Designing a minibinder against Spx

How can a small protein grip a surface that mixes charged groups, hydroxyls and nonpolar atoms, many of them on loops? Every polar group it covers gives up water and needs something in return. That is the problem at this site on the regulatory protein Spx from Bacillota. All structures and binding effects here are computational estimates, still to be tested by experiment.

Target sequence: MNFLFVEYPKCSTCQKAKKWLDAHGVSYDSRSIVEQNPSAAELKEWVARSGLPLKRFFNTSGRKYQALGLKDRLPQMSEAEQLELLATDGMLVKRPLLVGSGLVLAGFREKEWEAALEG

Starting 64-residue binder: GPDFDEQSFIEDSVDAIRERLGIDIDSKVWNLTMEVVEEVIKKYSLYEEALKAFLKEFKKRYNQ

Co-folded model of the target and the binder:
Amino acid sequence: MNFLFVEYPKCSTCQKAKKWLDAHGVSYDSRSIVEQNPSAAELKEWVARSGLPLKRFFNTSGRKYQALGLKDRLPQMSEAEQLELLATDGMLVKRPLLVGSGLVLAGFREKEWEAALEG
Amino acid sequence: GPDFDEQSFIEDSVDAIRERLGIDIDSKVWNLTMEVVEEVIKKYSLYEEALKAFLKEFKKRYNQ
């Protein structure tokens, strides 16, 4: 099975996740979350496929997330508004994302990735 | 600027504040974070030295 690995290449967490994928023999193609940022339609599908809350797809440690005060603003926005916001700037999107036909993982959480890919 | 990516450094600094110091990021903490980041990236070109300096200086000012 070949996954899509959506990353910011200079991010240490993305580099760690890539090493983990390589060590576990997982096949993937890389995509820059900045240069080829996800569309609102892609994000809507990935959120649904992941079974995770939409908030998990925000880069809450990022400069733009913090500067825009999104912690306080997101609860006042609809799902559609949040998806459109994420689509405006790849730096707002949580990374890495691992996208497969039957699963989507958001952010590198080793136990989650082990359970999803080894089970 | 420094020999490392500024955006990634900011994110790792925020993560360190949350995970290692147990401090929630509100607007005051965010402003302090950026003040210290801006000073550190002027002084340090190497990532590990910069992050170590960030945490030391942040803790100092936060506890004042």

Each variant is built on the template, the best design so far. Residues belong to the binder unless marked as the target's.

1. Q: What happens with leucine in place of Ser8 and threonine in place of Glu11, both in helix 1? Ser8 hydrogen-bonds to the backbone of target Lys10, while Glu11 hydrogen-bonds to target Asn59, lies against target Ser61 and Gly62, and salt-bridges target Arg95. A: The pair is predicted to be very harmful. No reliable binding arrangement emerges, and either substitution could be responsible.

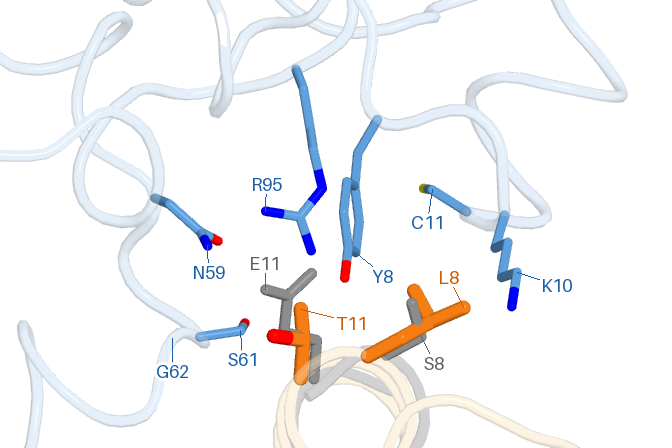
Leucine in place of Ser8 and threonine in place of Glu11 near target Lys10 and Arg95, with old side chains gray, new ones orange and target residues blue. Each close-up shows one of several predicted models, with close polar atoms joined by dashes; the description keeps to bonds found in a majority of the models.

2. Q: What about leucine in place of Ile10, which rests against target Arg63, and aspartate in place of Glu11, the partner of target Arg95? A: This variant is far inferior by the score and cannot be placed with confidence. Aspartate keeps the charge but may lack the reach, although leucine could also contribute.

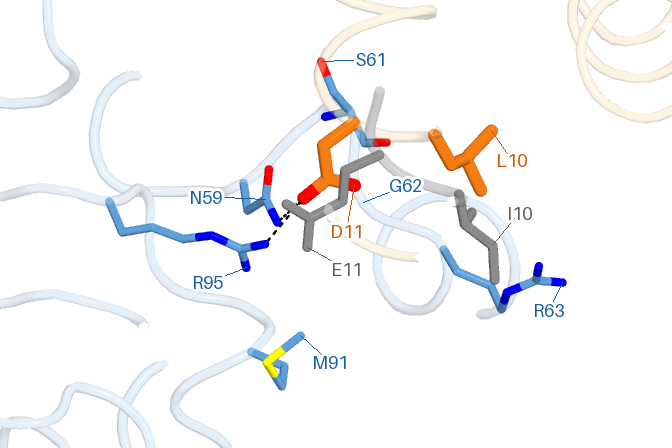
Leucine in place of Ile10 and aspartate in place of Glu11, near target Arg63 and Arg95.

3. Q: How does the binder fare with tryptophan in place of Asp5 and leucine in place of Trp30? Loop residue Asp5 hydrogen-bonds to target Tyr8 and touches target Lys10; Trp30, in helix 2, covers target Arg63 and Gln66. A: It is far inferior by the score, with no dependable fit. Crowding at position 5 or lost aromatic surface at 30 might explain this.

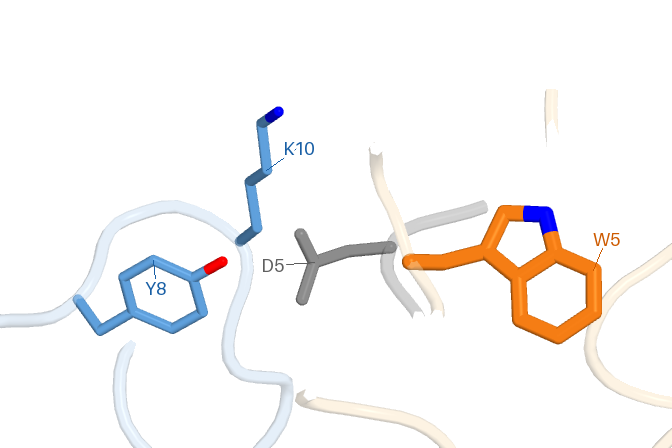
Tryptophan in place of Asp5, overlaid on the earlier pose beside target Tyr8 and Lys10.

4. Q: What does glutamate in place of Arg18 do? This helix 1 arginine hydrogen-bonds to target Thr60 and Ser61, including the former's backbone. A: The substitution is predicted to be very harmful. No convincing complex forms, plausibly because glutamate is shorter and cannot donate hydrogen bonds.

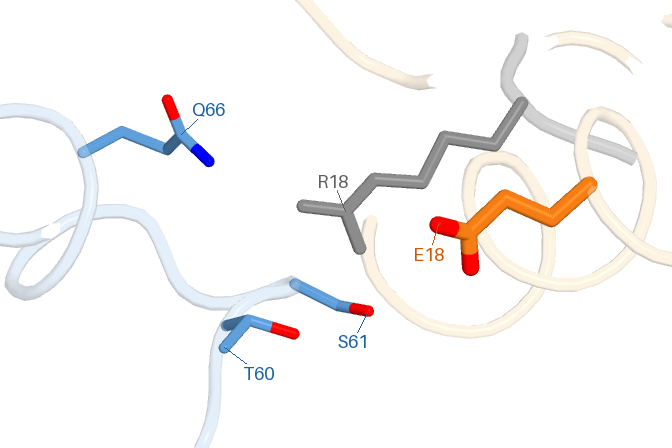
Glutamate in place of Arg18, near target Thr60 and Ser61.

5. Q: What follows from serine in place of Ile10 and serine in place of Glu35? Ile10 meets target Arg63; Glu35, in helix 2, has no lasting target contact. A: The pair is predicted to be harmless, but without a gain the template stays. Ser10 only grazes target Arg63, and new contacts elsewhere, including a salt bridge from Asp15 to target Lys94, may offset the losses.

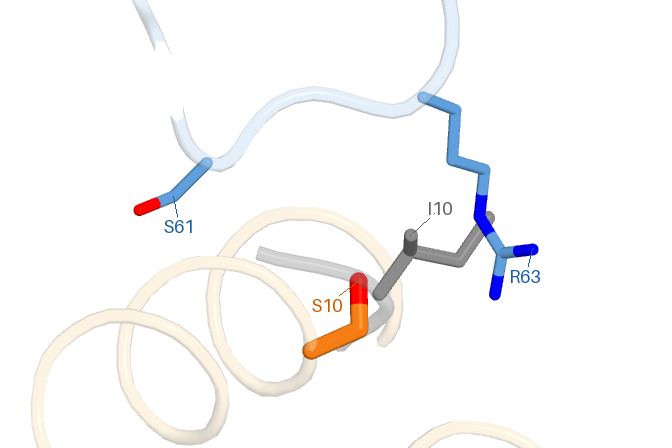
Serine in place of Ile10, near target Ser61 and Arg63.

6. Q: What about glutamate in place of Gln7 and glycine in place of Leu46? Gln7, in helix 1, lies against target Met91; loop residue Leu46 has no regular target partner. A: Superior by the score, this variant becomes the template. Glu7 keeps the old contact and adds a salt bridge to target Arg63. That charge pairing is the likely reason, though Gly46 is not tested separately.

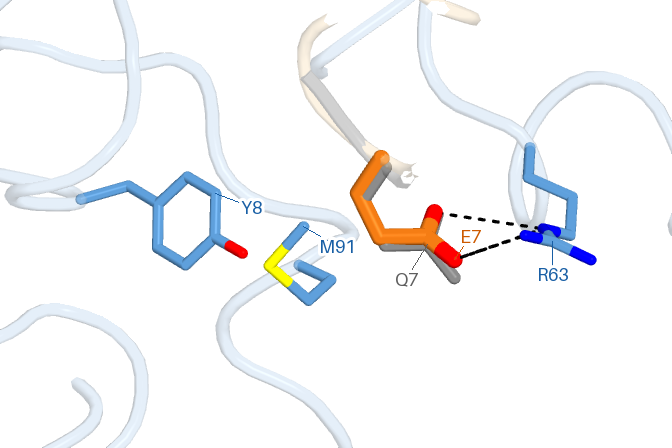
Glutamate in place of Gln7, near target Arg63 and Met91.

7. Q: What comes of proline in place of Glu11 and glutamine in place of Met34? Glu11 engages target Asn59 and Arg95; Met34, in helix 2, skims target Arg63. A: Together they are predicted to be very harmful. Gln34 remains marginal, while Pro11 retains only contact with target Ser61. The lost polar bonds probably matter, and proline may also distort the helix.

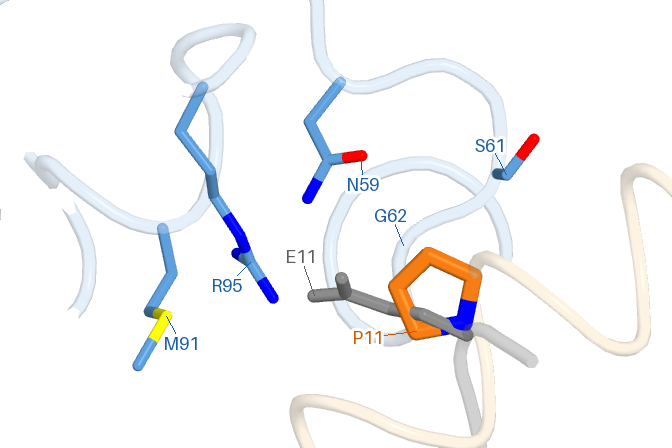
Proline in place of Glu11, near target Asn59, Ser61 and Arg95.

8. Q: How about histidine in place of Asp5, which contacts target Tyr8 and Lys10, and glutamate in place of Tyr47, a helix 3 residue without persistent target contact? A: The result is far inferior by the score. His5 keeps both partners and Glu47 brushes target Ser12, but Ser8, Ile10 and Ile25 lose contacts. Removing a negative charge beside target Lys10 may contribute.

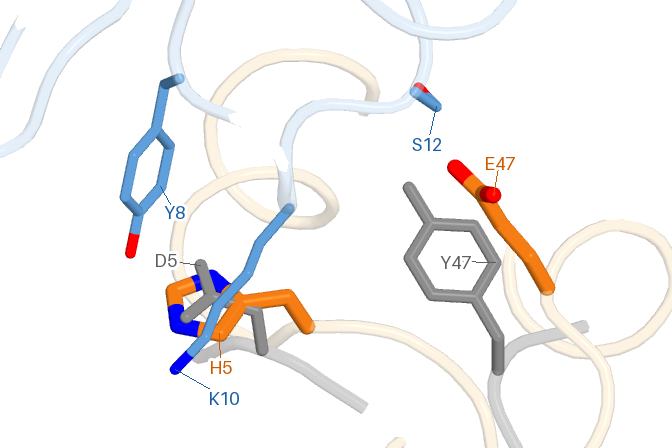
Histidine in place of Asp5 and glutamate in place of Tyr47, with target Tyr8, Lys10 and Ser12.

9. Q: What happens with serine in place of Ile10 and leucine in place of Val14? These helix 1 residues touch target Arg63 and Ser61, respectively. A: The combination is predicted to be harmful. Leu14 keeps its partner and Ser10 hardly does, while Asp5 leaves target Tyr8 and Glu7 leaves target Met91. Since variant 5 tolerates Ser10, the bulkier leucine may be shifting the helix.

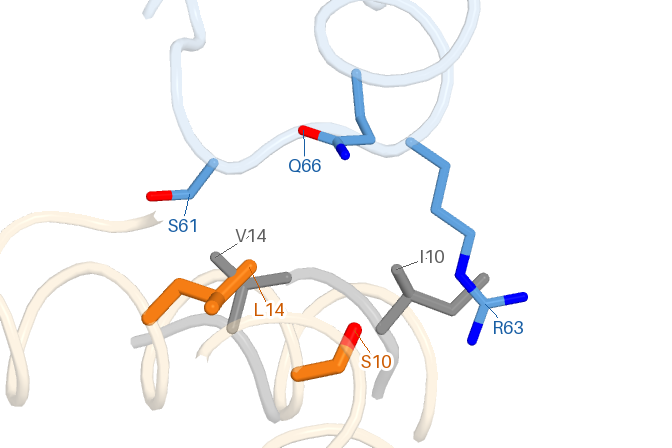
Serine in place of Ile10 and leucine in place of Val14, near target Ser61 and Arg63.

10. Q: What does leucine in place of Ser8 do alone, given serine's hydrogen bond to the backbone of target Lys10? A: It is predicted to be helpful and joins the template. Leu8 nestles against target Tyr8, Lys10 and Cys11, and Trp30 gains target Ala67. Nonpolar packing apparently outweighs the hydrogen bonds lost here and nearby, which points to Thr11 as the trouble in variant 1.

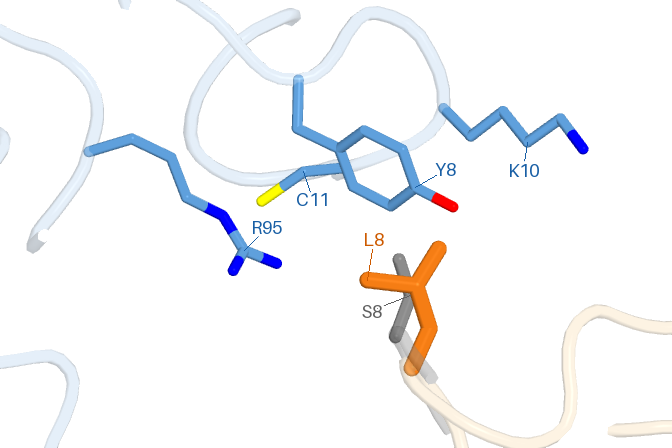
Leucine in place of Ser8, near target Tyr8, Lys10 and Cys11.

11. Q: What about glutamine in place of both Glu7 and Glu11, which salt-bridge target Arg63 and Arg95? A: By the score this is far inferior, and its placement is uncertain. Glutamine preserves size, so charge seems to matter. The starting design docks with Gln7, making position 11 the stronger suspect.

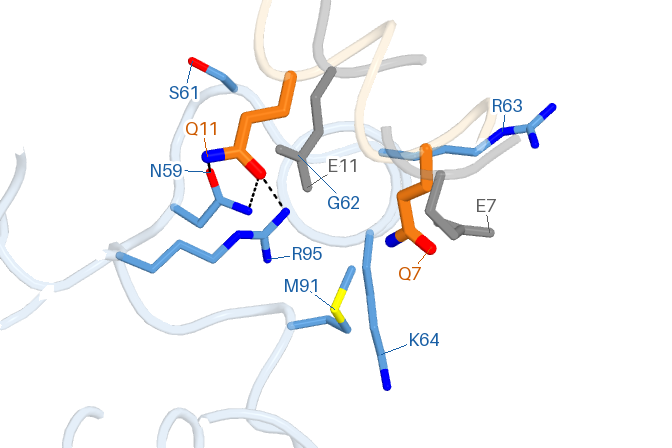
Glutamine in place of Glu7 and Glu11, near target Arg63 and Arg95.

12. Q: What results from glutamate in place of Arg18, which bonds to target Thr60 and Ser61, and isoleucine in place of Met34, which skims target Arg63? A: The pair is predicted to be very harmful. Ile34 stays peripheral, Glu18 scarcely reaches target Ser61, and Ile10 and Trp30 lose some packing. Variant 4 suggests that replacing the arginine is enough to explain this.

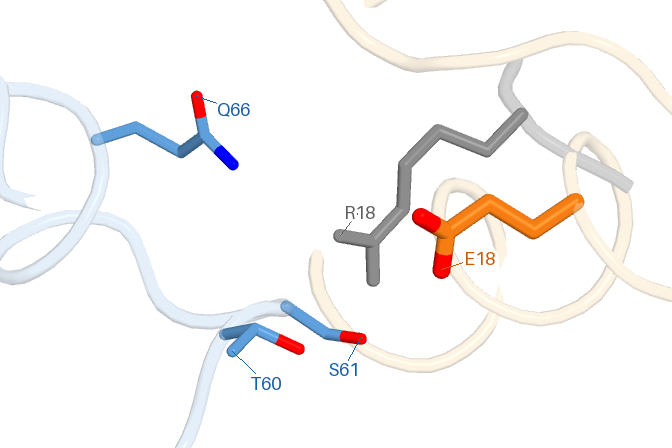
Glutamate in place of Arg18, beside target Thr60, Ser61 and Gln66.

13. Q: How do tyrosine in place of Glu6 and arginine in place of Tyr47 fare? Glu6, in helix 1, grazes target Arg63, and Tyr47 has no stable target partner. A: The variant is superior by the score, and both substitutions enter the template. The contacts are essentially unchanged and do not explain the gain.

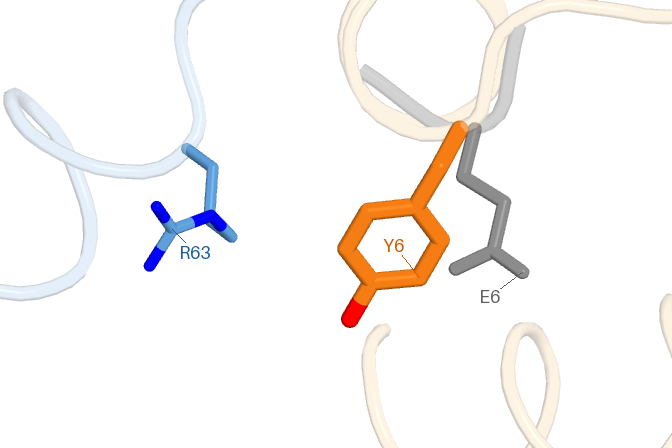
Tyrosine in place of Glu6, near target Arg63.

14. Q: What about asparagine in place of Ile25, a loop residue resting on target Gln66? A: This is predicted to be harmful. Asn25 hydrogen-bonds to that glutamine, but Arg18 loses its bond to target Thr60. A new polar bond, competing with water, may not repay these losses in packing and bonding.

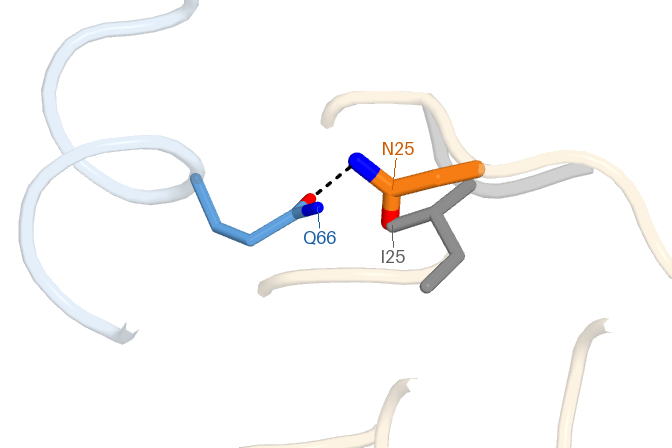
Asparagine in place of Ile25, near target Gln66.

15. Q: What comes of valine in place of Tyr6, which brushes target Arg63, and glutamine in place of Arg18, the partner of target Thr60 and Ser61? A: The variant is inferior by the score. Val6 makes no sustained contact, and Gln18 merely skims target Gln66. Losing arginine's hydrogen bonds is the likelier cause.

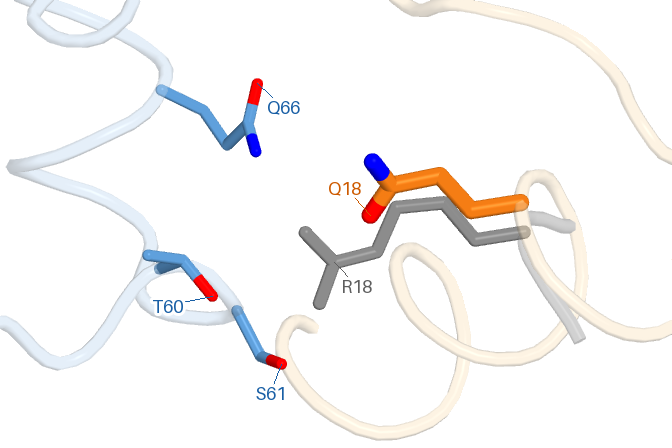
Glutamine in place of Arg18, near target Thr60, Ser61 and Gln66.

16. Q: What happens with tyrosine in place of Ile10, next to target Arg63, and threonine in place of Glu11, bonded to target Asn59 and Arg95? A: These substitutions are predicted to be very harmful, leaving no trustworthy complex. Short, neutral threonine probably cannot stand in for glutamate, and tyrosine's bulk may add to the problem.

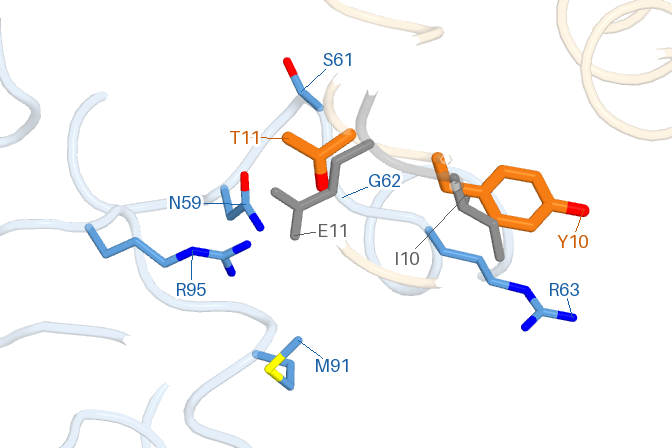
Tyrosine in place of Ile10 and threonine in place of Glu11, near target Arg63 and Arg95.

17. Q: What does tryptophan in place of Leu8 do, where leucine meets target Tyr8, Lys10 and Cys11? A: It is far inferior by the score, so the template stands. Trp8 keeps only target Cys11, suggesting that its rigid rings are too large to settle where leucine fits.

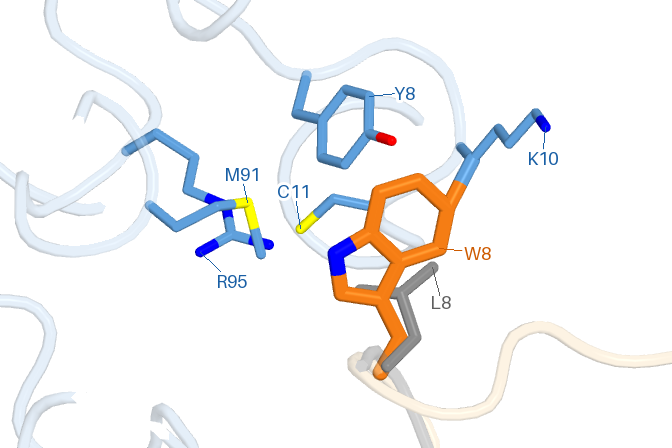
Tryptophan in place of Leu8, near target Tyr8, Lys10 and Cys11.

The best design overall is variant 13, carrying Tyr6, Glu7, Leu8, Gly46 and Arg47. It is far superior to the start by the score, and its interface is predicted with confidence.

Final sequence: GPDFDYELFIEDSVDAIRERLGIDIDSKVWNLTMEVVEEVIKKYSGREEALKAFLKEFKKRYNQ

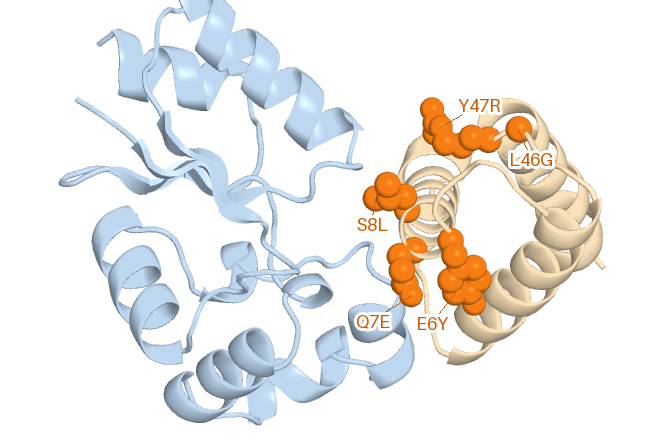
The final complex, with the target pale blue, the binder pale orange and side chains that differ from the start as orange spheres.

The predictions favor a binder whose first helix presents long, charged side chains. Glu11 meets target Asn59 and Arg95, and every variant replacing it fares far worse, though each carries another substitution too. Arg18 donates hydrogen bonds to target Thr60 and Ser61, with Asp15 also bonding to the latter. Glu7 pairs with target Arg63, and Asp5 with target Lys10.

Around these polar contacts, the predictions favor nonpolar groups of fitting size: leucine at position 8 against target Tyr8, Lys10 and Cys11, and isoleucine at 25 against target Gln66. Val14 and Trp30 seem worth keeping, on evidence from paired substitutions only, while position 10 can tolerate serine in at least one setting. The changes to avoid are shortening or neutralizing Glu11, removing the arginine at 18, putting tryptophan at 8, and trading the packing of Ile25 for a hydrogen bond.